# Shaping a two-helix interface against an HxlR-type protein

Our target is an HTH hxlR-type domain-containing protein from Pseudomonadota: MLRENGEEDPEDCRALSEILGRIGDRWTILIVGALNGEPMRFNQIRRTMDGISQRMLTLTLRGLERDGLVTRTQYPTNPPSVEYALTARGRLLLVPLTALAQWAQEHRVEIELSRQIFDERSEVDVKTPVSFADHRFHRISHIGN

We start from this 63-residue minibinder: SNFAMAGFLLGVFNEYADYLERKAREGGGEEAEEKAEEARNLKKTIRKLRKILKRKEKRAAAQ

In silico complex, binder last:
């Protein structure tokens, strides 16, 4: 996001970074999936999310509520009951998440191969320093990385 | 639909859980035990979410 004078607004960048960081959180994605179907109470969500701490669930739900992706509704029962539900904007989040997951799945095998080549190359580079005797190596052509 | 998208995302997480199980079997010690526990928790979560999603999809179709 740029201002009219071409200068980035630090507040806009921070806000976008915080939103994007939340989308990438595993607990956020799983909680959005759970709430996609119906409203749920805190302990119902916690029992569904094996391995999540109460603190982590609280922080995640607060962040989602703060961003307008989830609503928290208290019903006048005795004792009072609280439910969390996706907003319309929260449900729309499934679209970009699905697109990213589809991209990752489509490219997973090639990404895994690339990682293996990198890991083998990195191990060899540590043990056998690169020589500049052959300038036709593509890796040498990117000096400055 | 939202049900199809959510189901797909659960499949991606299930593949990640399978990866963790494989790494736990290949390794040893505390790191392997942590990966095994993470995989178990994620698989339980996915199973529970699939049941919830299937039940809610049936109710939506009945209306």
């Amino acid at each position: 996001m740029l201002r009219e004078n071409g200068e980035e607004d630090p507040e806009d960048c921070r806000a976008l970074s915080e939103i994007l960081g939340r989308i990438g959180d595993r607990w956020t994605i799983l909680i959005v999936g759970a709430l996609n179907g119906e409203p749920m109470r805190f302990n119902q969500i916690r029992r569904t999310m094996d391995g999540i701490s109460q603190r982590m669930l609280t922080l995640t739900l607060r962040g989602l509520e703060r961003d307008g992706l989830v609503t928290r509704t208290q019903y006048p029962t005795n004792p009072p009951s609280v439910e969390y539900a996706l907003t319309a904007r929260g449900r729309l989040l499934l679209v970009p998440l699905t697109a990213l997951a589809q991209w990752a799945q489509e490219h997973r095998v090639e990404i895994e191969l690339s990682r293996q080549i990198f890991d083998e190359r990195s191990e060899v580079d540590v043990k056998t320093p690169v020589s500049f005797a052959d300038h036709r190596f593509h890796r040498i052509s990117h000096i400055g990385n | 639909s939202n049900f199809a998208m959510a189901g797909f995302l659960l499949g991606v997480f299930n593949e990640y859980a399978d990866y963790l199980e494989r790494k736990a079997r290949e390794g040893g010690g505390e790191e392997a035990e942590e990966k095994a526990e993470e995989a178990r928790n994620l698989k339980k979560t996915i199973r529970k979410l699939r049941k919830i999603l299937k039940r809610k999809e049936k109710r939506a179709a009945a209306q």

The site has two neighboring parts. Binder helix 1 lies mainly along the target's helical stretch from L94 to Q105. Binder helix 2 crosses target L30 and A34 and reaches the loops around G37 and D50.

Every structure and outcome here is a computational prediction, with no experimental measurement behind it. Each candidate adds script-chosen substitutions to the running best, so try guessing the outcomes as we go.

## The surface around target L30

We begin with A6→M/F13→N. Binder A6 only grazes target N36, while F13 rests against target R26, I29 and L30.

Predicted affinity rises, making this the running best. M6 reaches target G33, N13 just brushes I29, and binder L42 picks up target L30. Methionine may fill the space over the glycine, though we cannot credit either substitution alone.

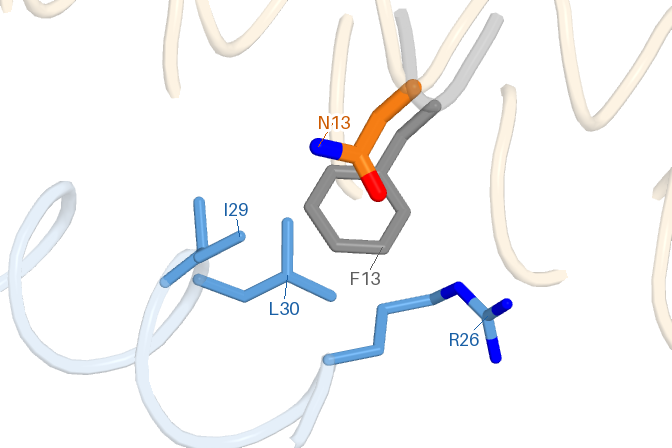
F13→N beside target R26, I29 and L30, with the old side chain gray, the new one orange and target residues blue. In every panel, a dashed line is a polar contact in that particular model; some don't hold up in repeat predictions, and the text doesn't count them.

Next comes L10→I/K48→V. Binder L10 hardly meets target L30; K48 lies against target T48, hydrogen-bonds to the R47 backbone and forms a salt bridge with D50.

Predicted affinity falls sharply, and no reliable binding arrangement emerges. Valine has neither lysine's reach nor its charge, a plausible cause, although I10 may contribute.

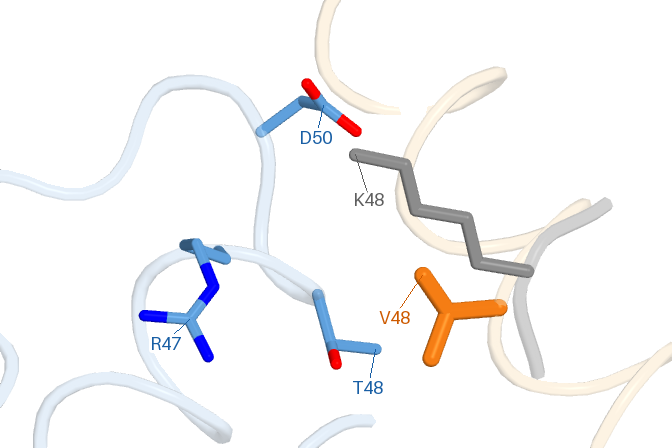
K48→V, overlaid on the earlier design's pose, near target R47, T48 and D50.

Now take F8→Y/L49→I. Binder F8 touches target T98, A101, Q102 and Q105, and L49 touches target L30, A34, T48 and M49.

The pair raises predicted affinity, and we keep both. Y8 retains target A101 and Q102, I49 covers L30, G33 and A34, and binder I52 and L53 gain contacts along target N36 to E38. Perhaps the branched isoleucine seats helix 2 more snugly.

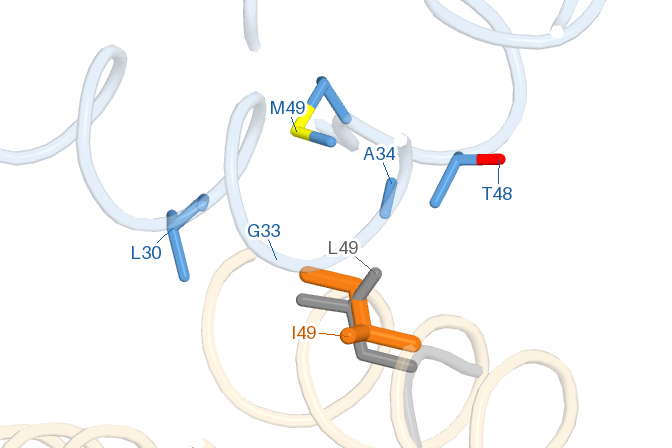
L49→I among target L30, G33, A34, T48 and M49.

## Around target N36 and R26

Consider N2→R/K56→E. Binder N2 sits against target L94, while K56 contacts target N36 and G37, with a hydrogen bond to the N36 backbone.

Predicted affinity rises, and this becomes the running best. R2 hydrogen-bonds to both the side chain and backbone of target N36, while E56 keeps G37. Those bonds may outweigh the repulsion from nearby target R91.

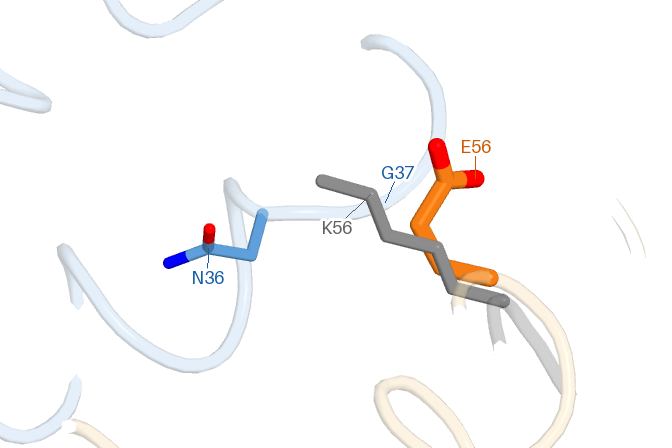
K56→E next to target N36 and G37.

In Y16→L/R59→F, we replace a tyrosine lying against target R26 and an arginine salt-bridged to target E38.

The result is a large fall in predicted affinity. L16 scarcely reaches R26, F59 finds no lasting partner, and binder N13 and L42 lose R26 too. Loosening both ends of the interface probably explains it.

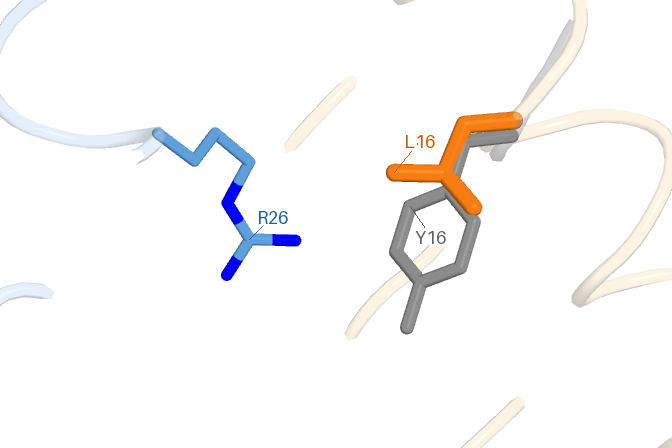
Y16→L beside target R26.

What about V12→T/Y16→I? Binder V12 lightly touches target A101 and Q105, and Y16 leans on target R26.

Predicted affinity falls steeply, with the binder's placement left uncertain. Like leucine, isoleucine lacks a flat ring to lay against arginine, which may matter, but both have been tried only alongside another substitution.

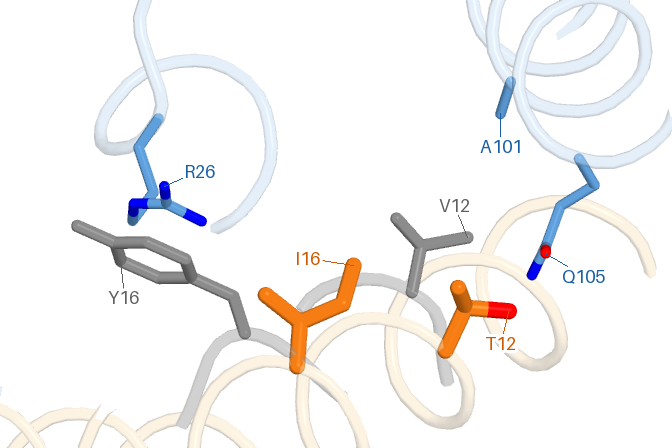
V12→T/Y16→I, superimposed on the earlier pose, with target R26, A101 and Q105.

## The target's loops

Our next candidate is K48→H/R59→Y. Binder K48 pairs with target D50 and also contacts R47 and T48; binder R59 pairs with target E38.

Here predicted affinity falls a long way. H48 holds only target T48, including a backbone hydrogen bond, and Y59 makes no stable contact. Two largely neutral rings replace two salt bridges, the likely source of the loss.

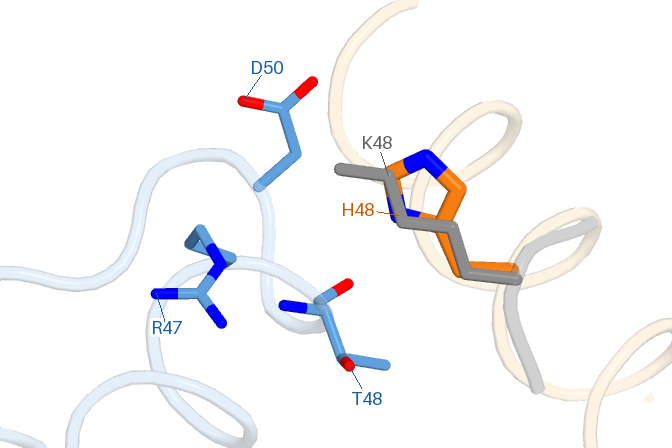
K48→H with target R47, T48 and D50.

## The face of binder helix 1

With M6→F/L9→R, we change the methionine over target I29 and G33 and the leucine against target L97.

Predicted affinity plunges, and the complex cannot be modelled with confidence. Pushing a charged arginine into a hydrophobic contact is a reasonable suspect, though the bulkier F6 could also interfere.

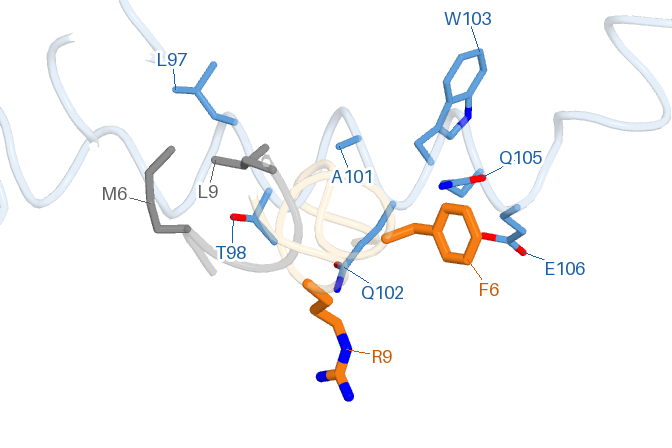
M6→F/L9→R, placed on the earlier pose, with target residues including L97, T98, A101 and Q102.

M6→F/E15→R gives that phenylalanine a different companion. Binder M6 covers target I29 and G33, and E15 forms a salt bridge with target R108.

Again, predicted affinity falls heavily. F6 touches target V32, G33 and L94, R15 hydrogen-bonds to Q105, and binder R2 loses the target N36 backbone. The ring may displace its neighbors, while reversing the charge sacrifices the salt bridge.

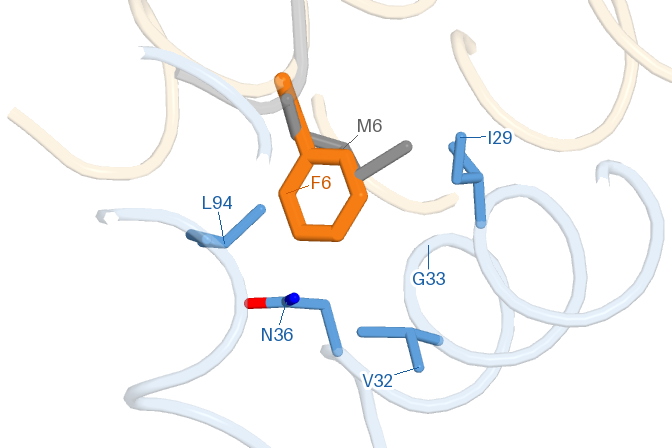
M6→F among target I29, V32, G33, N36 and L94.

Then we have R2→Y/E15→T. Going in, binder R2 hydrogen-bonds to target N36, and E15 pairs with target R108.

Predicted affinity falls. Y2 still bonds to the N36 side chain and lies against target R91 and L94, but T15 has no consistent partner. The added packing apparently cannot repay the lost backbone bond and salt bridge.

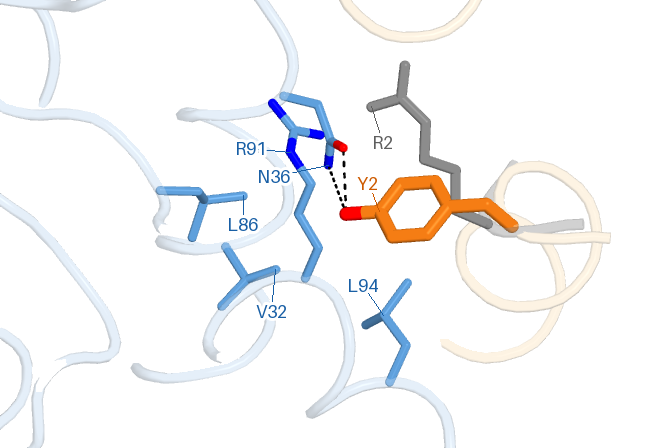
R2→Y near target V32, N36, L86, R91 and L94.

E15→I/L53→R alters that same partner of target R108, along with the leucine resting on target N36.

This brings a steep fall in predicted affinity. I15 touches R108 but cannot complement its charge, and R53 settles on nothing. Binder E56 also ends up near target E38, so repulsion may add to the cost.

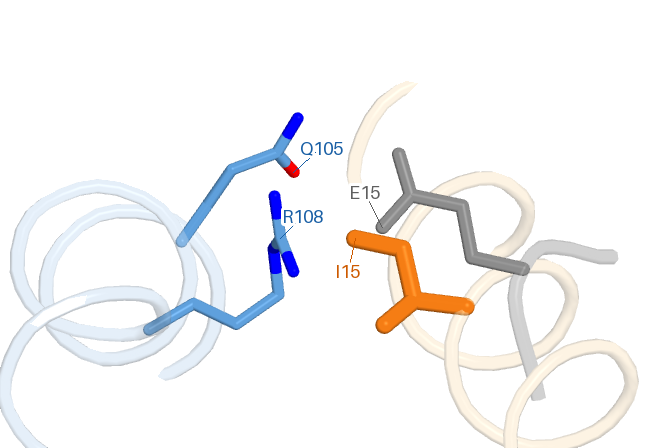
E15→I beside target Q105 and R108.

## The middle of binder helix 2

Turn to T45→H/I52→M. Binder T45 nestles against target L30 and M49 and hydrogen-bonds to the backbone of T48 and D50. Binder I52 touches target A34.

Predicted affinity falls far, leaving no trustworthy pose to inspect. Histidine is probably too large for threonine's niche, although we cannot separate its effect from that of M52.

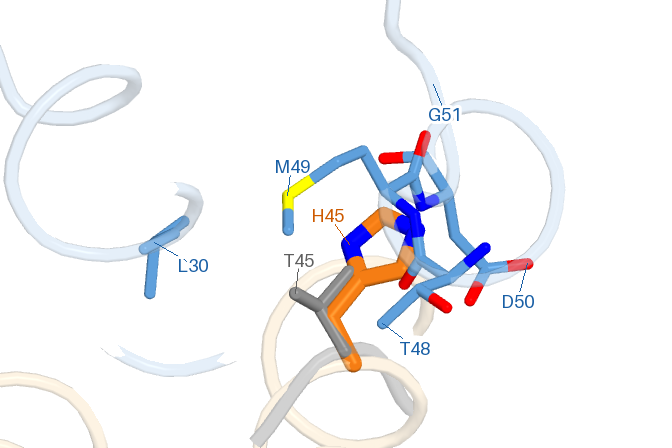
T45→H, overlaid on the earlier pose, among target L30, T48, M49, D50 and G51.

Y8→F/I49→L restores two starting residues. In the running best, Y8 contacts target A101 and Q102, and I49 contacts target L30, G33 and A34.

The reversal lowers predicted affinity. Both restored residues touch more of the target, yet binder L42 loses target R26 and binder L53 loses target N36. This agrees with our earlier result and suggests that the seating of the whole helix matters.

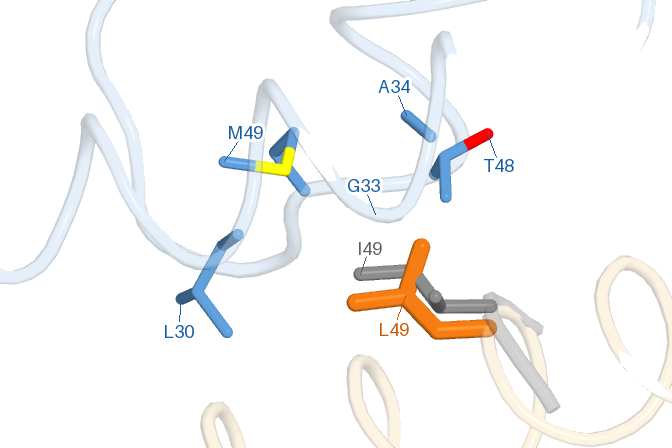
I49→L with target L30, G33, A34, T48 and M49.

Now try Y8→M/I52→F, replacing the tyrosine on target A101 and Q102 and the isoleucine on target A34.

We see predicted affinity fall sharply. M8 keeps the same partners, whereas F52 leaves A34 for target M40 and T48. The ring may fit poorly there, or methionine may cover its patch less well than tyrosine.

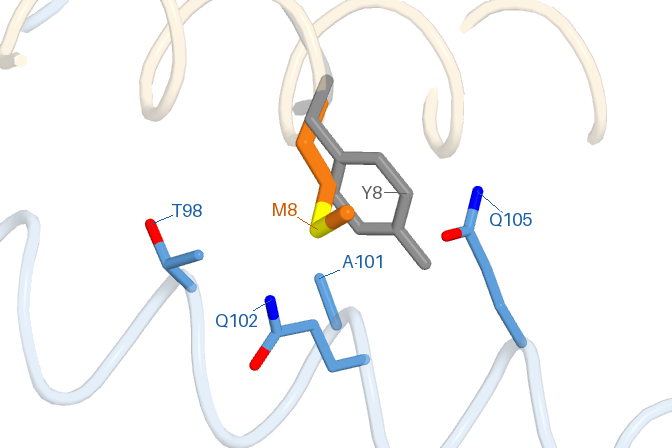
Y8→M along target T98, A101, Q102 and Q105.

## The early turns of binder helix 1

R2→H/M6→H changes the arginine bonded to target N36 and the methionine lying over target I29 and G33.

Predicted affinity falls greatly. H2 merely skims target N36 and L94, while H6 contacts V32, G33 and L94 and bonds to the G33 backbone. That new bond seemingly cannot replace arginine's hold on N36.

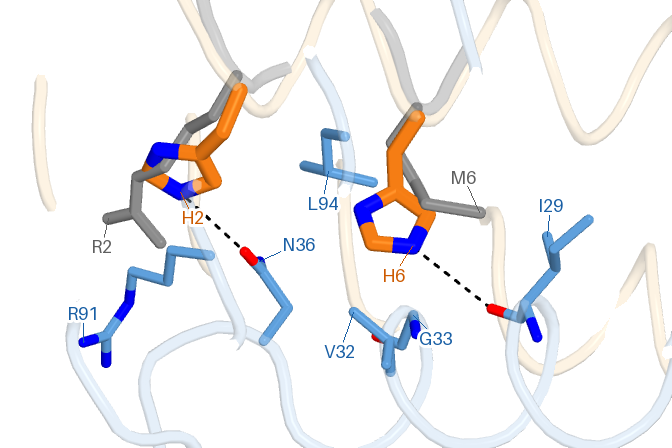
R2→H/M6→H near target I29, V32, G33, N36, R91 and L94.

In M6→R/E15→D, the starting contacts are again target I29 and G33 for the methionine, and target R108 for the glutamate.

The fall in predicted affinity is large. D15 preserves the salt bridge, but R6 turns to the target N36 backbone, which binder R2 loses. That points toward lost hydrophobic packing at position 6, without clearing the shorter aspartate.

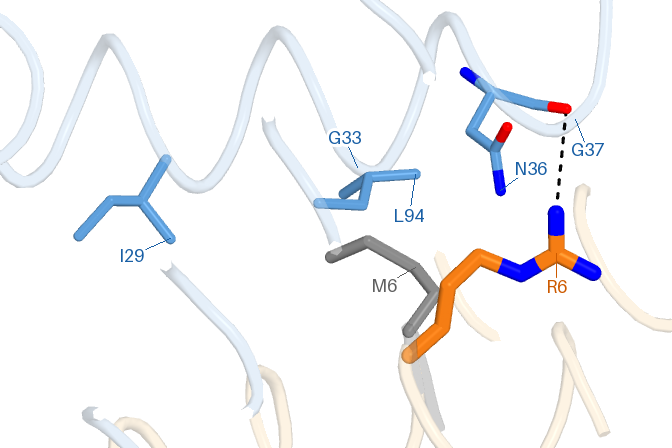
M6→R among target I29, G33, N36, G37 and L94.

Take R2→F/T45→A. Binder R2 hydrogen-bonds to target N36; T45 bonds to the target backbone at T48 and D50 and touches L30 and M49.

Predicted affinity drops steeply. F2 rests on target V32, N36, R91 and L94, and A45 keeps only M49. Neither new side chain can hydrogen-bond, which likely accounts for much of the loss.

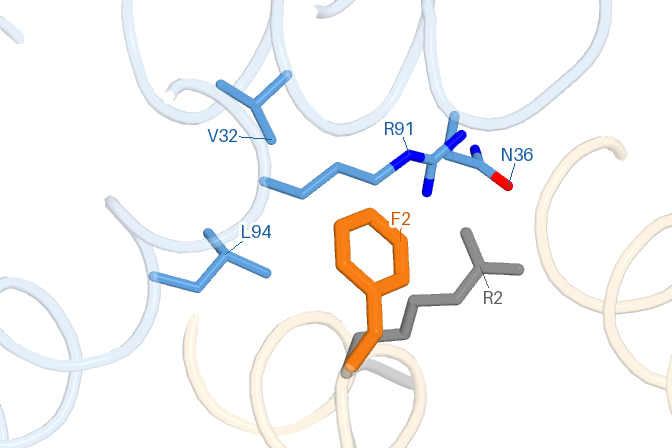
R2→F beside target V32, N36, R91 and L94.

And M5→L/V12→P? Binder M5 spans target L94, V95 and T98, while V12 grazes target A101 and Q105.

Predicted affinity falls by a wide margin. L5 retains only target T98, adding a hydrogen bond from its own backbone, and P12 presses against A101 and Q105. Leucine's shorter reach and proline's tendency to distort a helix could both contribute.

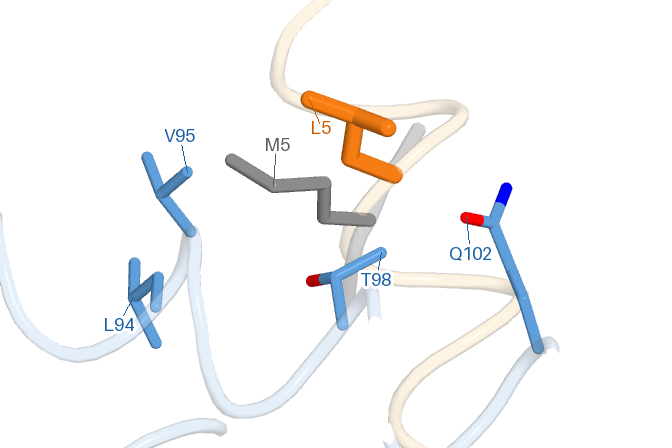
M5→L along target L94, V95, T98 and Q102.

## What this target wants

The overall best carries N2→R/A6→M/F8→Y/F13→N/L49→I/K56→E, and its predicted affinity is far above that of the starting design.

Here is its sequence: SRFAMMGYLLGVNNEYADYLERKAREGGGEEAEEKAEEARNLKKTIRKIRKILKREEKRAAAQ

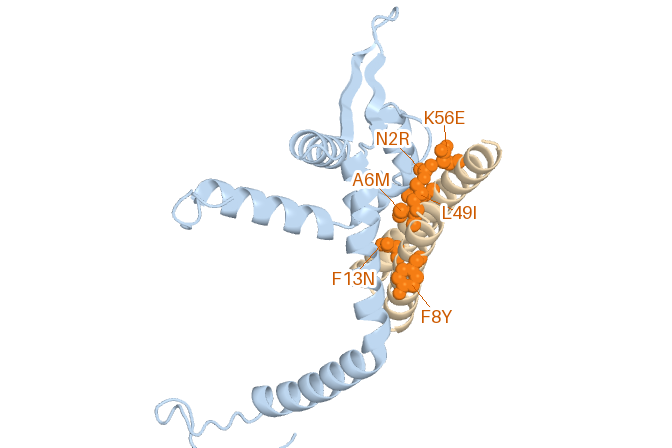
The final complex, with the target pale blue, the binder pale orange and side chains that differ from the start shown as orange spheres.

Because substitutions come in pairs, preferences at single positions remain inferences. On binder helix 1, the predictions favor flexible hydrophobic side chains: M5 over target L94 and V95, M6 over I29 and G33, and L9 against L97. They also favor tyrosines at binder positions 8 and 16, the first on target A101 and Q102, the second on R26. On helix 2, they favor a small hydrogen-bonding T45 and aliphatic residues at 49, 52 and 53, covering the target from L30 to N36.

Around that core, the predictions favor matched polar partners: binder R2 with target N36, N13 with target R26, E15 with target R108, K48 with target D50, and R59 with target E38.

They argue against trading those partners for hydrophobic bulk, placing rings at binder positions 6, 45 or 52, adding charge at 6, 9 or 53, and putting proline inside helix 1.